# Side-chain replacements in a minibinder against a DUF4410 protein

An exposed β-strand beside a helix poses a mixed chemical problem: the strand offers backbone hydrogen bonds, while the helix presents acidic side chains among aliphatic and aromatic ones. Here a 68-residue minibinder addresses such a site on a DUF4410 domain-containing protein from Acetobacteraceae. However plausible they look, all structures and binding effects below are computed, not measured.

Target sequence: MERRPHPKGQTRSDLTNKGLRASMQSGYLTRRLTLLMPFALAACGGEPPQSFPPLRFNDLPPIQLNVASIEIEQRFFPSGMAPDVSNKAPEPPIEALKAMANDRLQAFGTANKAIFGIQDASMMRENDIVTGSFAVSLTILDDNGAQLGFAEARVQSRHVGRIHDIRPVLYDMTNAMMNDMNIEFEYQIRHNLKAWLTDGAAPDTAVEQAPLEQPPAR

Starting binder: DYDERVVPFSRPARSAAEAEREAAEYERYRRRNRRDDYDPNAEIRSRYRYDPDRRTLYPRYEYRRRYR

Initially, the binder's first strand pairs with the target's from Gln156 to Val160, and its helix lies against target Ile183, Glu184 and Tyr187. Each variant is compared with its parent, the best design so far.

## The strand tip and the helix edge

D1G is a predicted improvement. Binder Asp1 rests against target Gly161, whereas glycine only grazes Val160 and Gly161, and binder Pro59 gains contact with target Pro215. These small changes do not clearly explain the gain. D1G is carried forward.

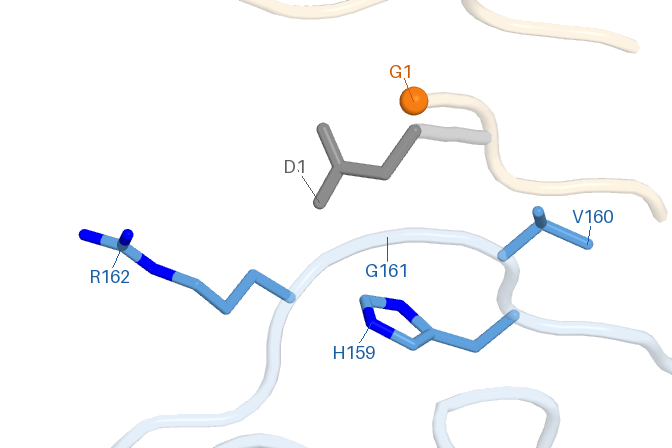
D1G near target Val160 and Gly161, with the old side chain gray, the new residue orange and target residues blue. The close-ups each come from a single predicted structure, whose polar contacts are dashed; the text goes by what most predictions agree on, which may be fewer bonds.

E25P points to a large loss of predicted affinity. Glu25, in the binder's helix, only brushes target Tyr187 and His191, yet the variant cannot be placed reliably. Proline lacks a backbone amide hydrogen and probably disrupts the helix.

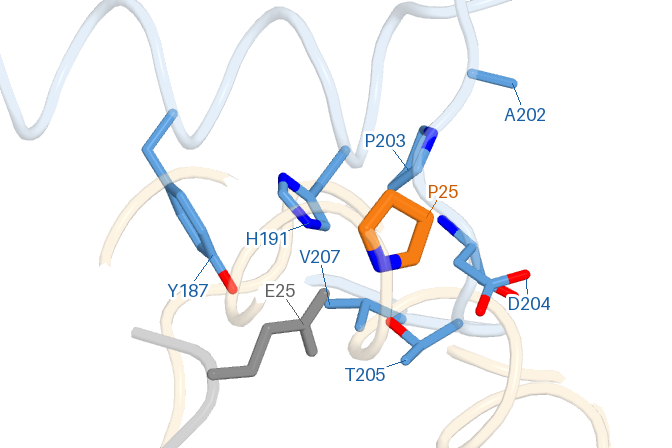
E25P laid onto the parent's pose, near target Tyr187 and His191.

## The first strand's end and the following loop

With V7T+P8R, the complex is expected to form far less readily. Binder Val7 originally meets target Glu184, and binder Pro8 meets Arg154, Gln156 and Pro215; afterwards no dependable arrangement emerges. Repulsion from target Arg154 or loss of nonpolar surface could contribute, but neither replacement is isolated.

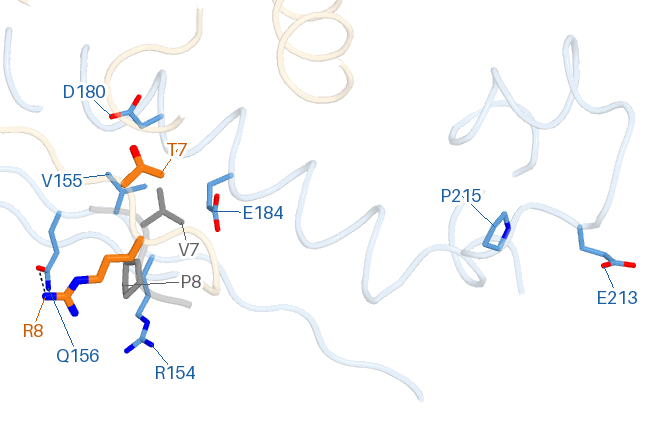
V7T+P8R beside target Arg154, Gln156 and Glu184.

The R11I binder is predicted to bind much more strongly than its parent. In the binder's loop, Arg11 hydrogen-bonds to target Tyr187, while isoleucine lies against both Tyr187 and His191, suggesting that these rings suit a nonpolar partner. The binder shifts: its Tyr29 gains hydrogen bonds to the backbone of target Ile183 and Tyr187, and its Arg30 forms a salt bridge with Glu184, although its Pro8 and Pro59 lose contacts. R11I is kept.

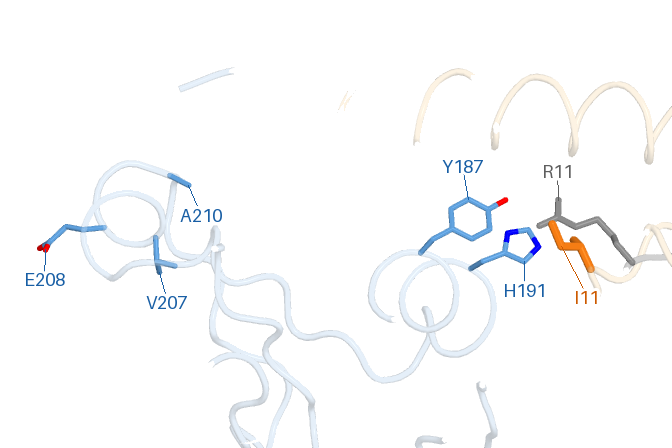
R11I beside target Tyr187 and His191.

## The paired strand and outlying contacts

Variant Y2M+E4Y+R35Y has far lower computed affinity than the parent. Binder Tyr2 and Glu4 engage target Arg158 through a hydrogen bond and a salt bridge respectively, while binder Arg35 pairs with Asp59 and hydrogen-bonds to Asn179. The variant has no trustworthy placement, perhaps because so many polar partners change together.

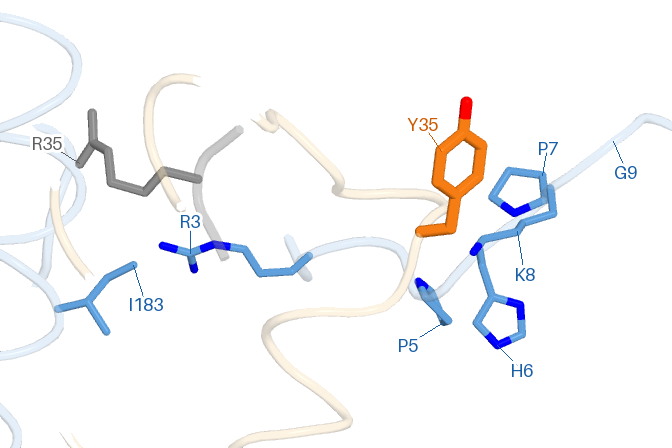
R35Y laid onto the parent's pose, with target Arg3, His6 and Ile183.

E4L+R35Y amounts to a large predicted setback. Binder Tyr2 is retained, but the new side chains cannot form salt bridges with target Arg158 and Asp59, and the binding geometry is again uncertain. Either replacement could be responsible.

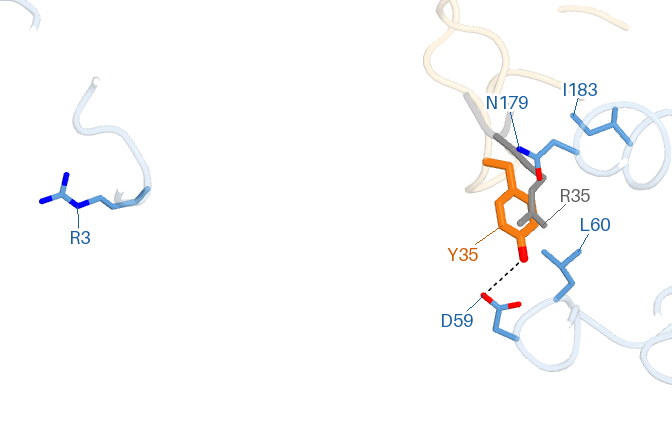
R35Y near target Asp59, Leu60 and Asn179.

V6A signals a steep drop in modelled affinity. Binder Val6 shares a backbone hydrogen bond with target Gln156. Alanine could in principle do the same, yet no convincing complex results. Valine's β-branched side chain may help hold the strand extended for pairing.

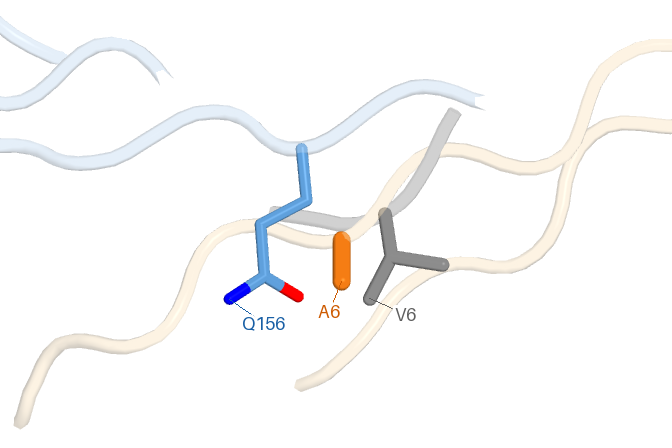
V6A laid onto the parent's pose, beside target Gln156.

If the binder carries E4L+E22M+Y61N, its complex is predicted to form much less readily. Binder Glu4 pairs with target Arg158, whereas binder Glu22 only skims Tyr187 and His191, and binder Tyr61 skims Asp180. The variant's position is unresolved, and the loss cannot be assigned to one replacement.

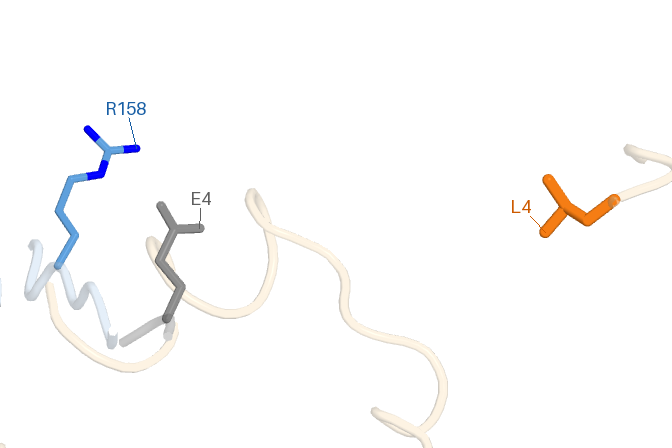
E4L laid onto the parent's pose, beside target Arg158.

The D3W+Y61R binder is expected to bind far more weakly than the parent. Binder Asp3 hydrogen-bonds to target His159, and binder Tyr61 has marginal contact with Asp180; the variant finds no reliable fit. Tryptophan may be too bulky here, although Y61R could also disturb the binder's third strand.

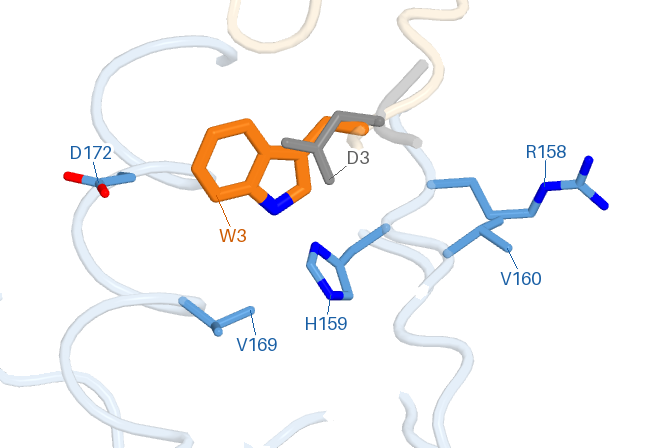
D3W near target Arg158, His159 and Val160.

## Around target His191 and the binder's second strand

Variant E22L+I44T shows higher predicted affinity. Binder Leu22 keeps glutamate's faint contact with target His191 but not with Tyr187, and binder position 44 has no persistent target contact either way. The binder moves, and its Arg5 loses packing against target Asp180. The contacts do not explain the gain. Both replacements are retained.

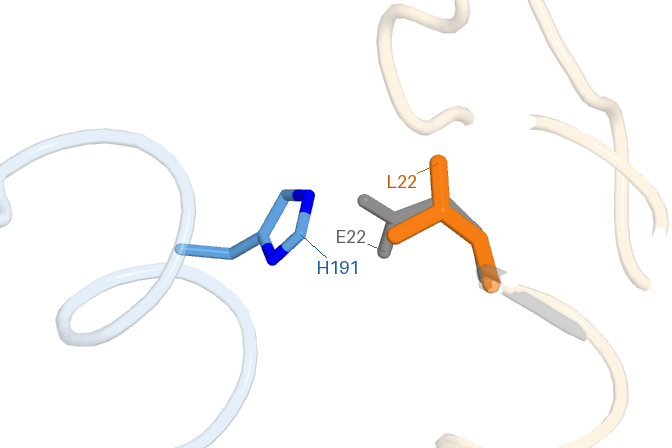
E22L beside target His191, with the parent laid onto the new pose.

I11L+E27A+S46L is a computed improvement. Binder Leu11 still leans on target His191 but gives up isoleucine's contact with Tyr187. Binder positions 27 and 46 make no lasting target contact before or after, so they might act through the fold, as alanine favors helices. No replacement earns individual credit, and all three enter the parent.

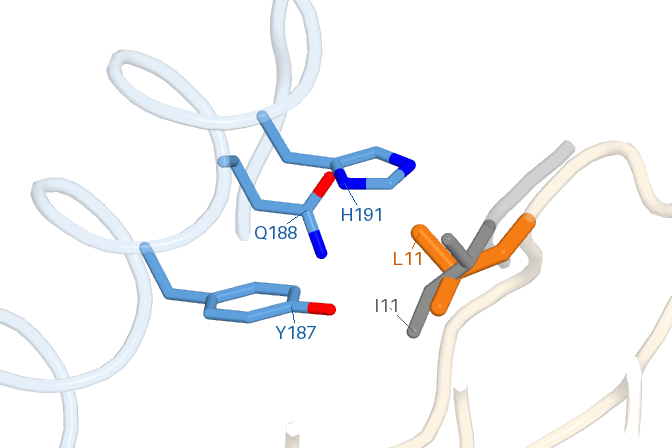
I11L near target Tyr187, Gln188 and His191.

## The strand edge and the acidic helix face

R5M+V6L+P40A indicates a large loss of predicted affinity. Binder Met5 keeps arginine's packing against target Ser157, Ala176 and Met177 and adds Val155, but loses the salt bridge to Asp180. Binder Leu6 retains the backbone bond to Gln156 and adds packing there, while position 40 stays off the interface. Among other changes as the binder shifts, its Tyr63 gains a hydrogen bond to Asp180 and its Tyr2 loses one to Arg158. The missing salt bridge is a plausible cause, though not isolated.

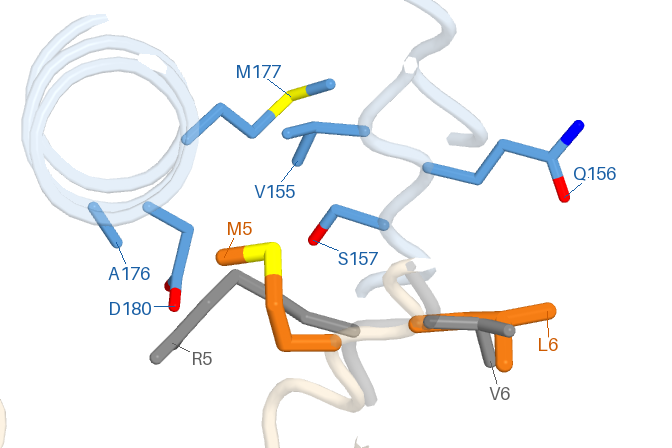
R5M+V6L near target Gln156, Ser157 and Asp180.

With V7Y, the complex is modelled to form far less readily. Binder Val7 nestles against target Val155, Asp180 and Glu184. Tyrosine adds a hydrogen bond to Asp180 but leaves Glu184, and the binder moves, separating its Arg5 from Met177 and breaking its Tyr29 bond to the Tyr187 backbone. The ring is probably too large for this space.

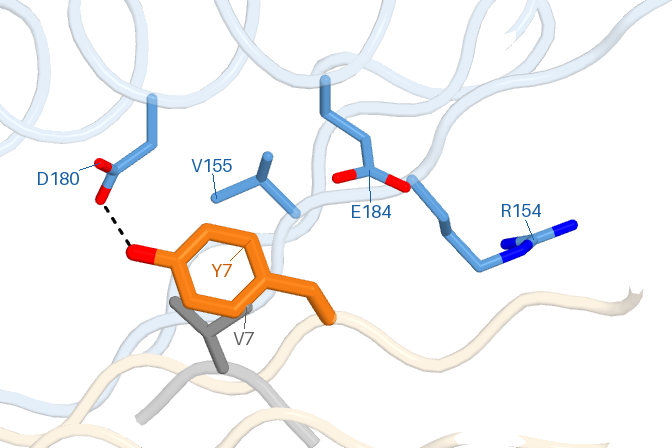
V7Y among target Val155, Asp180 and Glu184.

The E4F binder is predicted to bind about as strongly as the parent. Despite some repositioning, binder Phe4 preserves the backbone hydrogen bonds with target Ser157 and Arg158 while losing the salt bridge to Arg158. That bridge therefore appears dispensable, which cautions against blaming it for the earlier combined losses. The parent is unchanged.

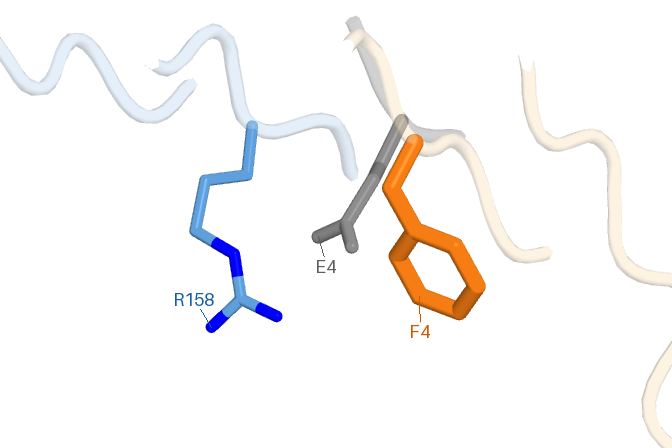
E4F beside target Arg158, with the parent laid onto the new pose.

Variant G1D+R14D has computed affinity similar to the parent's. Restored binder Asp1 again rests against target Gly161, and binder position 14 remains without a stable contact. As the binder shifts, its Tyr67 loses a hydrogen bond to the target's Val160 backbone. Glycine's earlier advantage may depend on context or be offset by R14D. Neither replacement is kept.

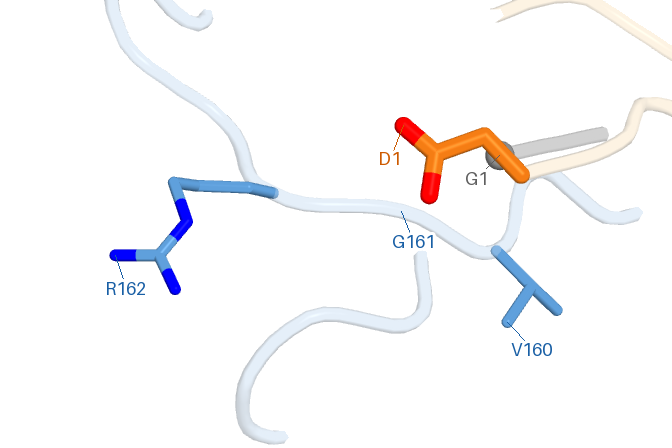
G1D near target Val160 and Gly161, with the parent laid onto the new pose.

E4R is a major predicted setback. Binder Glu4 pairs with target Arg158, whereas the arginine variant has no well-defined placement. Because neutral phenylalanine is tolerated, repulsion between positive charges is a likelier explanation than the lost salt bridge.

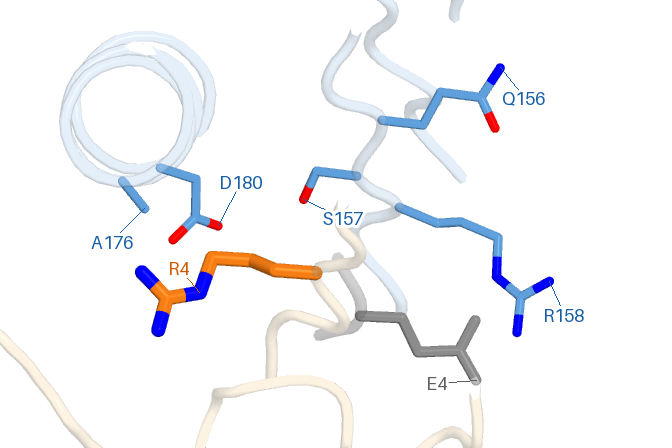
E4R near target Ser157 and Arg158.

E25I+R30Y+P40E signals a sharp fall in expected affinity. Binder Arg30 forms salt bridges with target Asp180 and Glu184 and lies against Ile183, while binder Glu25 and Pro40 have no consistent target contact. The variant yields no credible complex. Removing a positive charge from this acidic patch is the likeliest cause, although the other replacements could affect folding.

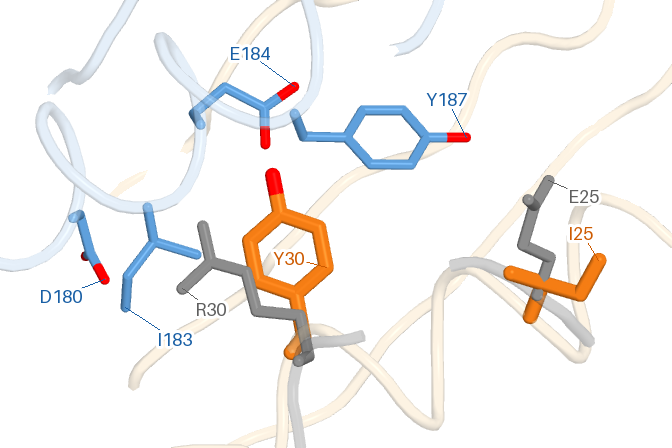
E25I+R30Y laid onto the parent's pose, near target Asp180, Ile183 and Glu184.

If the binder undergoes R5F, its complex is predicted to form much less readily. Phenylalanine keeps arginine's contacts with target Ser157, Ala176 and Met177 but cannot pair with Asp180. The binder shifts, gaining packing through its Asp3 and Pro8 but losing the hydrogen bond from its Tyr2 to Arg158. As with methionine, packing alone seems unable to replace the charge.

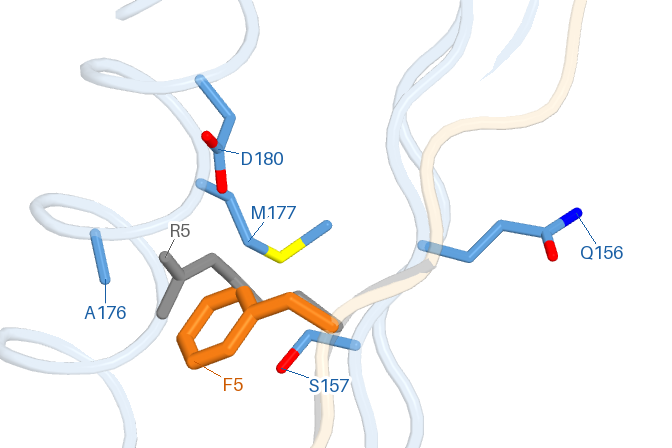
R5F among target Ser157, Ala176, Met177 and Asp180.

## The whole interface

The best design carries D1G+R11L+E22L+E27A+I44T+S46L relative to the start. It is predicted to bind far better than the starting binder, and its interface is modelled with confidence.

Final binder: GYDERVVPFSLPARSAAEAERLAAEYARYRRRNRRDDYDPNAETRLRYRYDPDRRTLYPRYEYRRRYR

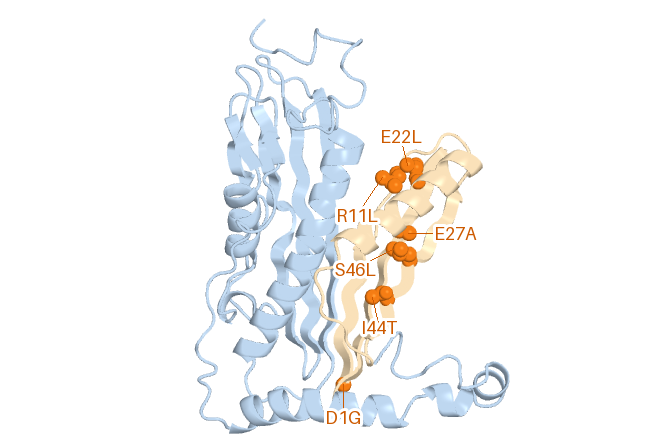
The final complex, with the target pale blue, the binder pale orange and side chains that differ from the start as orange spheres.

The predictions favor a binder strand that pairs with target Gln156, Arg158 and Val160 through the backbone of positions 6, 4 and 2. Valine is preferred at binder positions 6 and 7, apparently for strand shape and compact fit, while position 4 accepts glutamate or phenylalanine. Arginine is favored at binder position 5 and, less certainly, at 30, facing the acidic patch of target Asp180 and Glu184. Binder position 11 favors isoleucine or leucine against target His191.

Binder Tyr26 and Tyr29 cover target Tyr187, and binder Tyr2, Asp3, Arg35 and Tyr67 supply further hydrogen bonds, although none is tested alone. The predictions argue against proline within the binder's helix, positive charge at position 4, a nonpolar residue at 5, alanine at 6 and a bulky ring at 7.